Engineer: The target is an MmcQ/YjbR family DNA-binding protein from Rhodococcus.

Target sequence: MSSPIDDLLHHCRSLGLTADVGTMFRSPALRCEGKVFAFVGHNDTLIVKLPHDRIAELDADGLGHQVTMGERTMREWAEVPAGPAPELWNDLTVEAYRFVSSLVS

Starting binder: GYYVFEYISEAPYSSTDESEVIITEEQAEKIKNGETVTLQDGDKELTVKVFSATYDPEKDVTKAFGEITIDDDPEEPYPVMGKVYPATEEELNN

The predicted pose of the binder on its target:
Amino acid sequence: MSSPIDDLLHHCRSLGLTADVGTMFRSPALRCEGKVFAFVGHNDTLIVKLPHDRIAELDADGLGHQVTMGERTMREWAEVPAGPAPELWNDLTVEAYRFVSSLVS
Amino acid sequence: GYYVFEYISEAPYSSTDESEVIITEEQAEKIKNGETVTLQDGDKELTVKVFSATYDPEKDVTKAFGEITIDDDPEEPYPVMGKVYPATEEELNN
């Protein structure tokens, strides 16, 4: 039985991406060169680091939104509920890898 | 006892080396109370300005949202969301 993070890791690696597993908030998380780019929150939501404009597109499509507490938001972290299309999390995780990889290089 | 402040932020990765900082009880109480606190993250000093904090007594975790600045450069604040929880012996020893 695999966890959602293990499934996302395998997806990344199937595309030749060099990701590994670490922790965030005491849960498994995906890292690119030691920096977390994706993890699953307690409410079965994917948390991913993405460009602000991309998160705005997700929000407009009803697929996710910026990480929020009260009236405060993160511009480059998104919350994405599990949806009916399993490919959404796979695709967003790859996008997050590429975004974070560009920031650490 | 000691606590952990674990966070995600929008600071450039070259500006911070870690997402997890061991903090004192006094620093944890400041975060829990919405007070500004100074933390050491590797060889860099973070100033955390807390805008809101919410305590979950079932998990003994405080979730905080705020801004961080690195090395006291107030012109470069970055959003931060983090959690404060008691450190385990393993966390203190690593």

Analyst: All structures and outcomes here are computed predictions, not measurements.

Engineer: Would swapping the starting binder for the Val80Ala/Lys83Glu/Glu91Asp mutant improve binding?

Analyst: Yes, a predicted improvement, and all three substitutions carry forward. On the binder's seventh strand, Glu83 lies against target Phe25 as lysine did, and adds a hydrogen bond to target His42. Position 80 still only grazes target Met74, while Asp91, in a helix, gives up the salt bridge to target Arg26. The new bond may help, but no substitution can be credited alone.

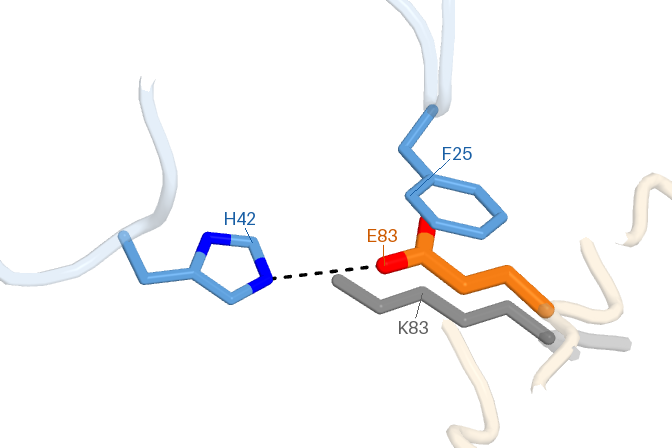
Lys83Glu beside target Phe25 and His42, with the old side chain gray, the new one orange and target residues blue. Here and below, any dashes link polar atoms that lie close in one sampled model; the discussion ignores those that don't recur across predictions.

Engineer: Is Glu6Asp/Ser9Thr neutral for binding?

Analyst: Yes, predicted neutral, so it is not kept. On the binder's first strand, Asp6 preserves glutamate's contact with target Met24 and Phe25, including the hydrogen bond to the Phe25 backbone. A shorter acid apparently suffices. Thr9 gains a backbone bond to target Trp77, without net benefit.

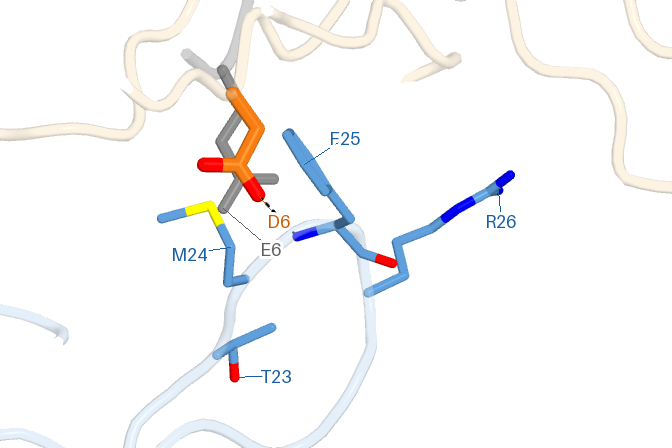
Glu6Asp near target Met24 and Phe25.

Engineer: Sort Glu10Tyr/Glu20Gln/Lys63Leu: stronger binder, weaker binder, or no change?

Analyst: Much weaker, as predicted, with no reliable placement on the target. In the best design so far, the loop residue Glu10 rests against target Met74 and Arg75 and hydrogen-bonds to the backbone of Arg75 and Glu76. Binder Lys63 bonds to target His42, and Glu20 hardly reaches the target. Losing either polar anchor could matter.

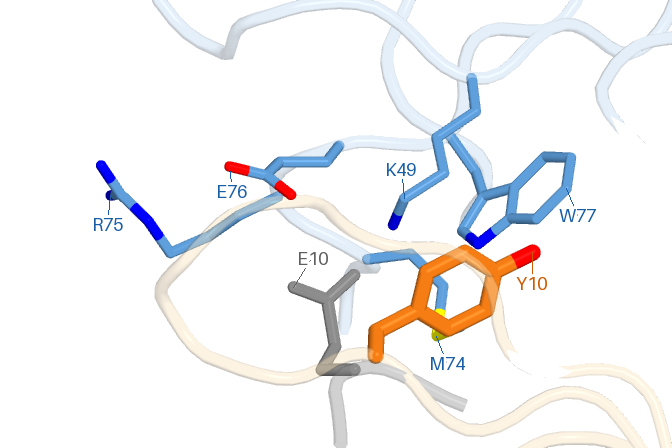
Glu10Tyr laid onto the earlier design's pose, near target Met74, Arg75 and Glu76.

Engineer: Does Glu58Lys improve or worsen binding?

Analyst: Neither; the prediction looks neutral, and Glu58 stays. This binder loop position makes no steady target contact with either charge. Hydrogen bonds to target His42 disappear elsewhere, evidently at little cost.

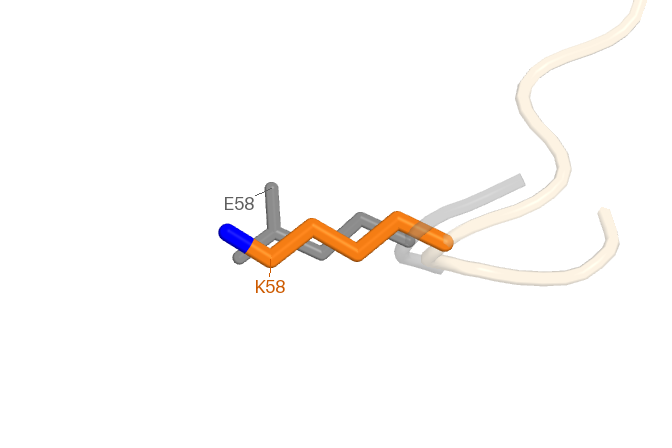
Glu58Lys, with no target residue close enough to draw.

Engineer: Rate Glu10Ile as positive, negative, or null for affinity.

Analyst: Strongly negative, most likely: no dependable complex is predicted. Isoleucine's side chain cannot hydrogen-bond, which suggests that glutamate's grip on the backbone of the target's Arg75 loop is important.

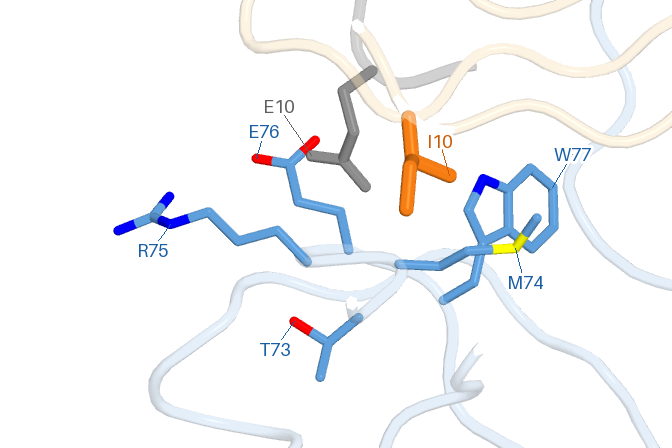
Glu10Ile near target Met74, Arg75 and Glu76.

Engineer: Would swapping the best design so far for Glu10Gln help?

Analyst: No, a large predicted setback. Glutamine still sits against target Met74 and Arg75 but loses the backbone bonds. Removing the like charge beside target Glu76 does not compensate, nor do new salt bridges from binder Asp17 to target Lys35 and Lys49. Backbone NH groups probably favor a charged acceptor here.

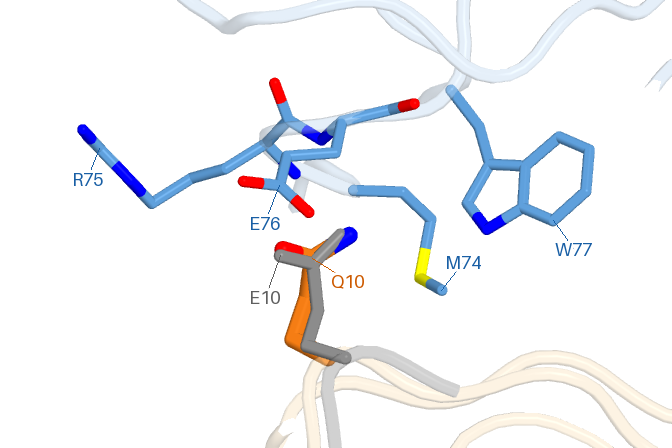
Glu10Gln beside target Met74, Arg75 and Glu76.

Engineer: Is Gly82Ser a neutral change?

Analyst: No, it is predicted to be beneficial, and it carries forward. Both residues only brush target Phe25, so contacts don't explain the gain. Serine may steady the binder's seventh strand, since glycine generally suits strands poorly.

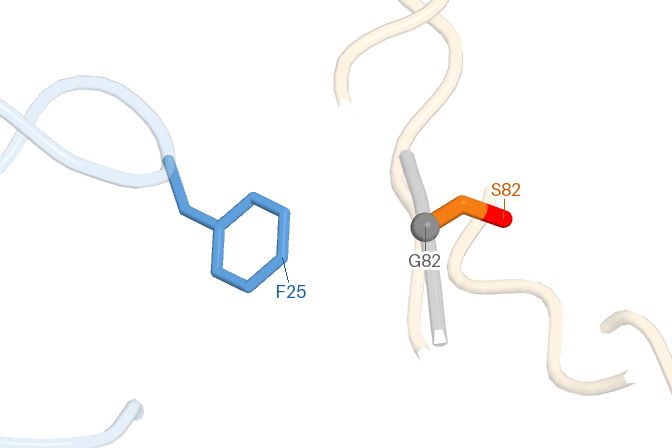
Gly82Ser near target Phe25.

Engineer: Which bin for Glu83Arg: stronger, weaker, or no change?

Analyst: Weaker by a wide margin in the prediction. Arginine still leans on target Phe25, but the hydrogen bond to target His42 goes. This site may prefer an acid to a long, positive side chain.

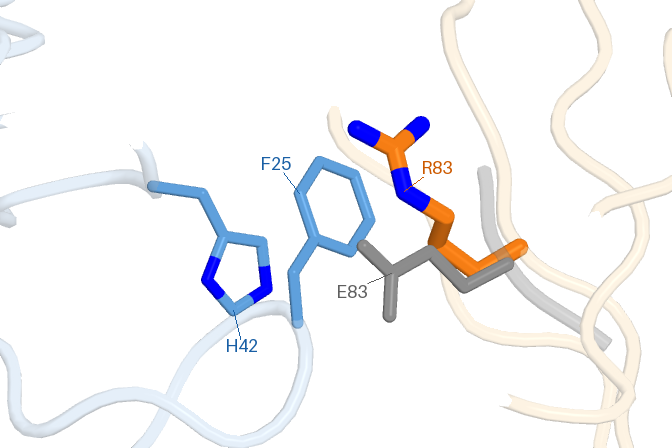
Glu83Arg beside target Phe25 and His42.

Engineer: Can you tell me whether Ile8Met/Phe65Tyr improves or worsens binding?

Analyst: It worsens predicted binding sharply. Met8, on the binder's first strand, meets the same hydrophobic patch as isoleucine: target Met24, Phe25, Phe39 and Trp77. Tyr65, on the fifth strand, keeps target Met69 and adds Arg72. Binder Glu83 loses its bond to target His42, but the contacts don't account for so large a drop.

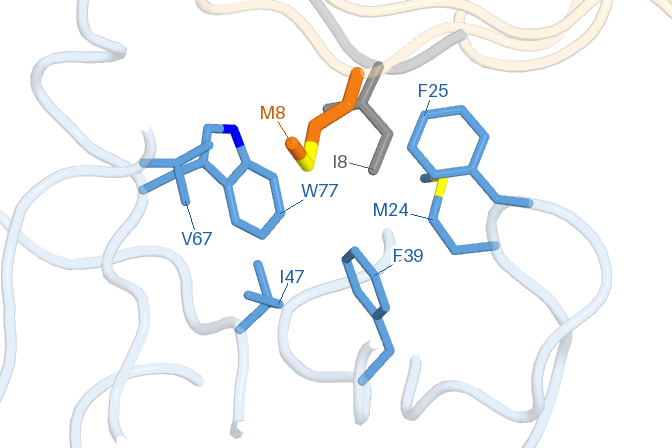
Ile8Met among target Met24, Phe25, Phe39 and Trp77.

Engineer: Is Asp60Glu/Glu83Arg positive, negative, or null for affinity?

Analyst: Very negative, by the prediction. Binder position 60 has no lasting target contact either way. This time Arg83 keeps both the Phe25 contact and the His42 hydrogen bond on the target, so that bond alone cannot explain the preference for glutamate. Charge or bulk is the likelier cause.

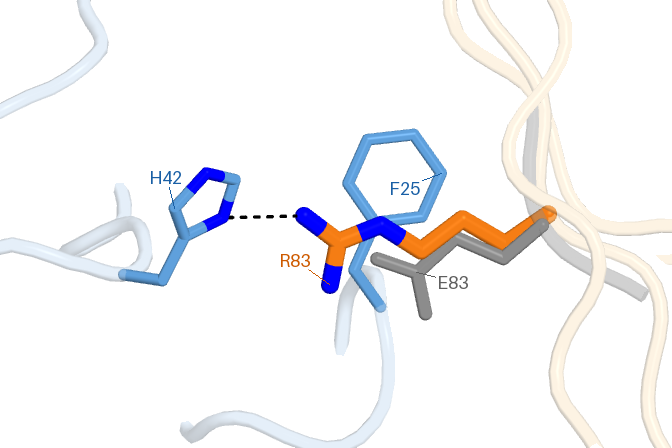
Glu83Arg next to target Phe25 and His42.

Engineer: Would Glu6Phe improve on the best design so far?

Analyst: No, it is a major predicted setback. The ring touches target Phe25 but loses Met24 and cannot hydrogen-bond to the Phe25 backbone. Since aspartate keeps that bond and is tolerated, the position seems to need a polar acceptor despite its greasy neighbors.

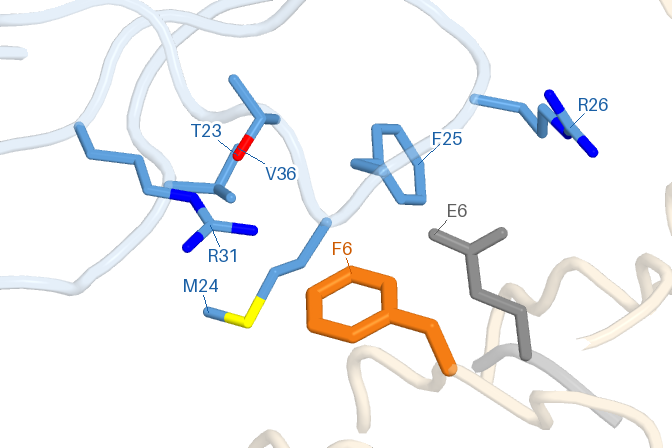
Glu6Phe near target Met24, Phe25 and Arg26.

Engineer: With Ser82 now in the binder, is Glu10Gln neutral?

Analyst: No, it is again predicted to be highly detrimental. Glutamine holds the backbone bond to target Arg75 this time, but not the one to Glu76. An amide seems unable to stand in for the carboxylate, whose oxygens can both accept hydrogen bonds.

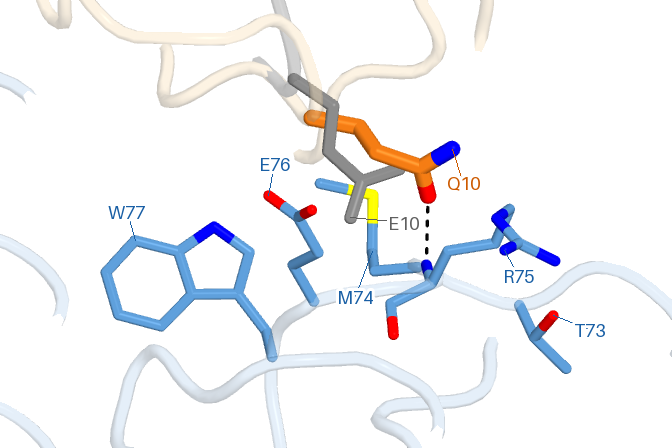
Glu10Gln alongside target Met74, Arg75 and Glu76.

Engineer: Sort Ile8Val/Glu10Asp into stronger, weaker, or no change.

Analyst: No change is predicted, so neither is adopted. Asp10 retains the backbone bonds to target Arg75 and Glu76, suggesting that the acid matters more than its length. The smaller Val8 lets go of target Phe25 but still nestles against Met24, Phe39 and Trp77.

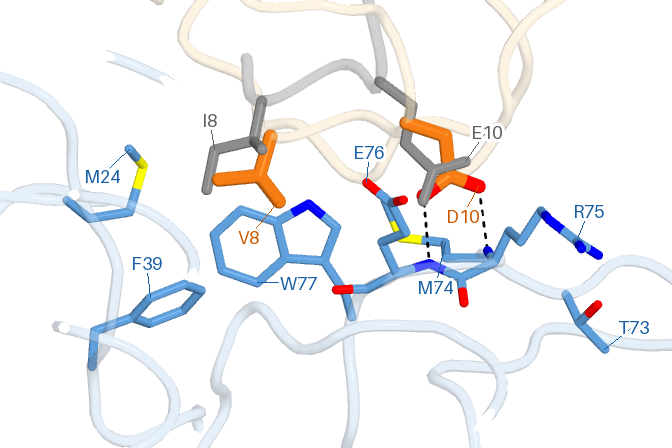
Ile8Val/Glu10Asp with target Met24, Phe39, Arg75, Glu76 and Trp77.

Engineer: Does Phe65Gly/Met81Ile improve or worsen binding?

Analyst: It improves predicted binding, and both carry forward. Gly65 gives up most of the ring's contact with target Met69. Ile81, on the seventh strand, keeps target Phe25 and Met74 and trades Trp77 for Met69 and Arg72. Binder Gly66 gains a backbone hydrogen bond to target Arg72. Removing the ring may let that target loop settle closer, though the substitutions come together.

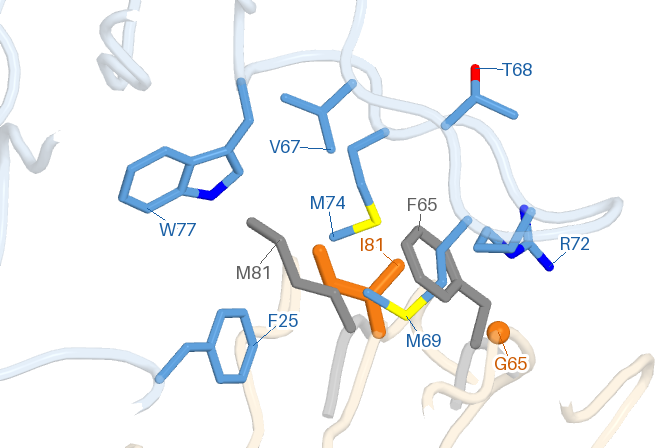
Phe65Gly/Met81Ile near target Phe25, Met69, Arg72 and Met74.

Engineer: Rate Ser15Lys/Ile81Met: positive, negative, or null?

Analyst: Null for predicted affinity, and it is not kept. Binder loop position 15 stays without steady contact. Met81 exchanges target Arg72 for Val67 and Trp77 while holding Phe25, Met69 and Met74. Either hydrophobic residue seems to fit, which hints that Gly65 drives the previous gain.

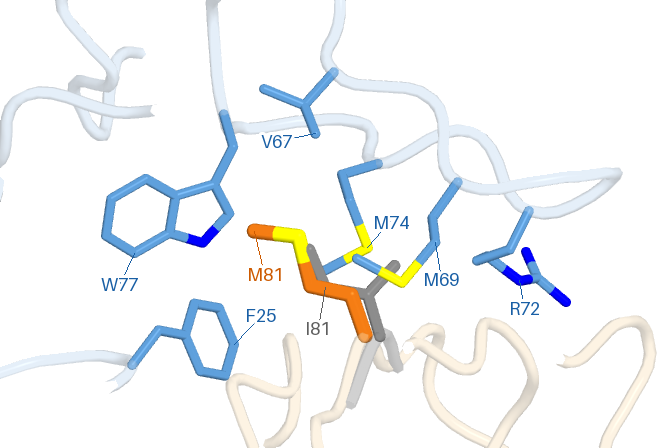
Ile81Met among target Phe25, Val67, Met69, Met74 and Trp77.

Engineer: Would switching to Glu6Pro/Ala80Ser/Ser82Pro improve binding?

Analyst: No, a severe predicted setback, with no trustworthy binding arrangement. Pro6 removes the acid that bonds to target Phe25's backbone, while binder positions 80 and 82 only skim the target beforehand. Both prolines also fall in strands, where their missing backbone NH could disrupt the sheet. The causes cannot be separated.

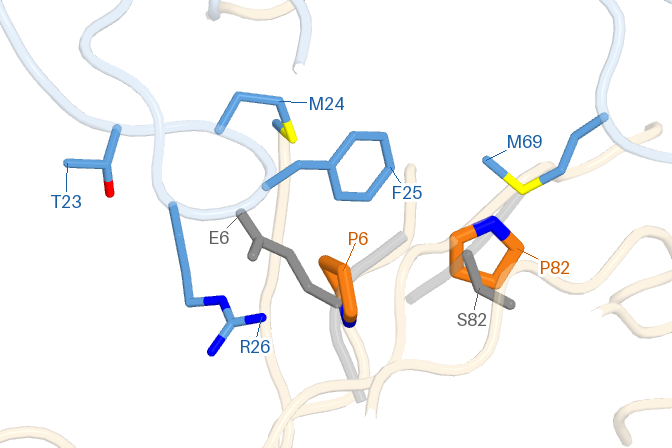
Glu6Pro and Ser82Pro laid onto the earlier design's pose, near target Met24, Phe25 and Met69.

Engineer: Is Ser9Asn/Glu10Arg/Glu83Gln neutral for binding?

Analyst: No, it is very detrimental in the prediction, which finds no convincing complex. Binder Ser9 scarcely meets target Met74, but the other substitutions remove the acids facing the target's Arg75 loop and His42. Given the earlier mutants, losing Glu10 could be enough.

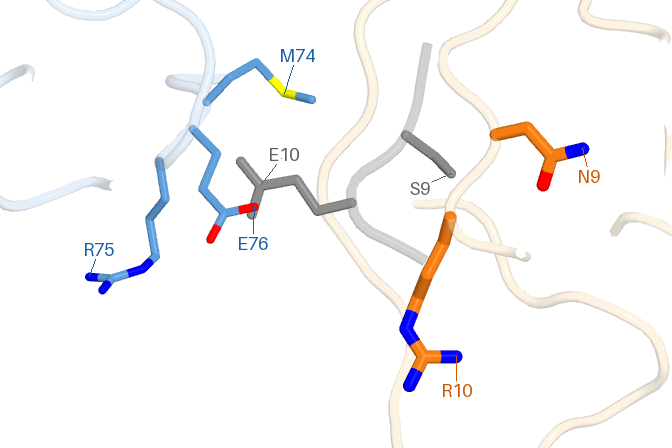
Ser9Asn and Glu10Arg laid onto the earlier design's pose, near target Met74, Arg75 and Glu76.

Engineer: Where does Asp72Gly fall: stronger, weaker, or no change?

Analyst: No change in predicted binding, so Asp72 stays. Neither residue at this binder loop position engages the target steadily.

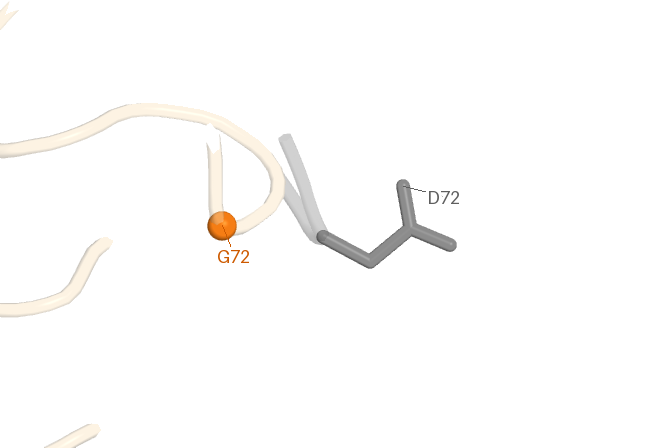
Asp72Gly, with no target residue near enough to draw.

Engineer: And does Lys63Arg/Glu83Phe improve or worsen binding?

Analyst: It is predicted to worsen it greatly. Arg63, on the binder's fifth strand, contacts target Met69 just as lysine does. Phe83 stays against target Phe25 but has neither a charge nor the bond to His42. That makes position 83 the likelier culprit, though it is not isolated.

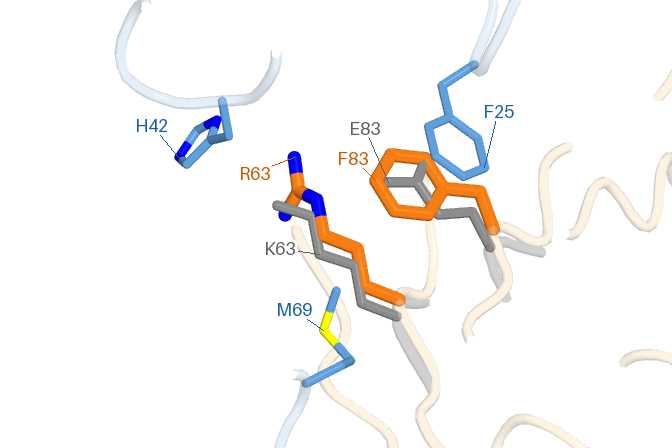
Lys63Arg/Glu83Phe near target Phe25, His42 and Met69.

Engineer: Which design is best overall?

Analyst: The one carrying Phe65Gly/Val80Ala/Met81Ile/Gly82Ser/Lys83Glu/Glu91Asp. It is predicted to bind far better than the start, with a confidently modelled interface.

Final sequence: GYYVFEYISEAPYSSTDESEVIITEEQAEKIKNGETVTLQDGDKELTVKVFSATYDPEKDVTKAGGEITIDDDPEEPYPAISEVYPATEEDLNN

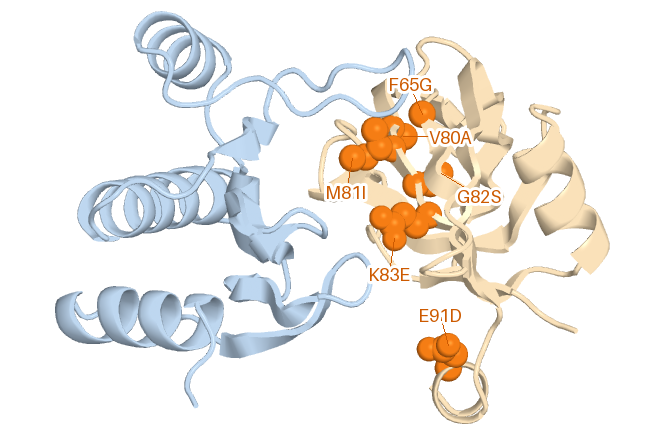
The final complex, with the target pale blue, the binder pale orange and side chains that differ from the start as orange spheres.

Engineer: What does this target want from a binder?

Analyst: The predictions favor acids at binder positions 6 and 10, bonding to the target backbone at Phe25 and at Arg75 and Glu76. Glutamate or aspartate appears to serve at either. They also favor glutamate at 83, beside target Phe25 and His42.

Hydrophobic side chains suit the patch around target Phe25, Met74 and Trp77: isoleucine or valine at binder position 8, and isoleucine or methionine at 81. Serine is favored over glycine at 82, and probably glycine at 65, by the target's Met69 and Arg72 loop. Binder Tyr13 against target Val100, Leu103 and Val104, and binder Tyr85 against target Arg26, also contribute contacts, though neither is varied.

The predictions argue against replacing the three key acids with hydrophobic or positive residues, against even glutamine at 10, and, less certainly, against prolines in the strands. Charge changes away from the interface appear to offer little.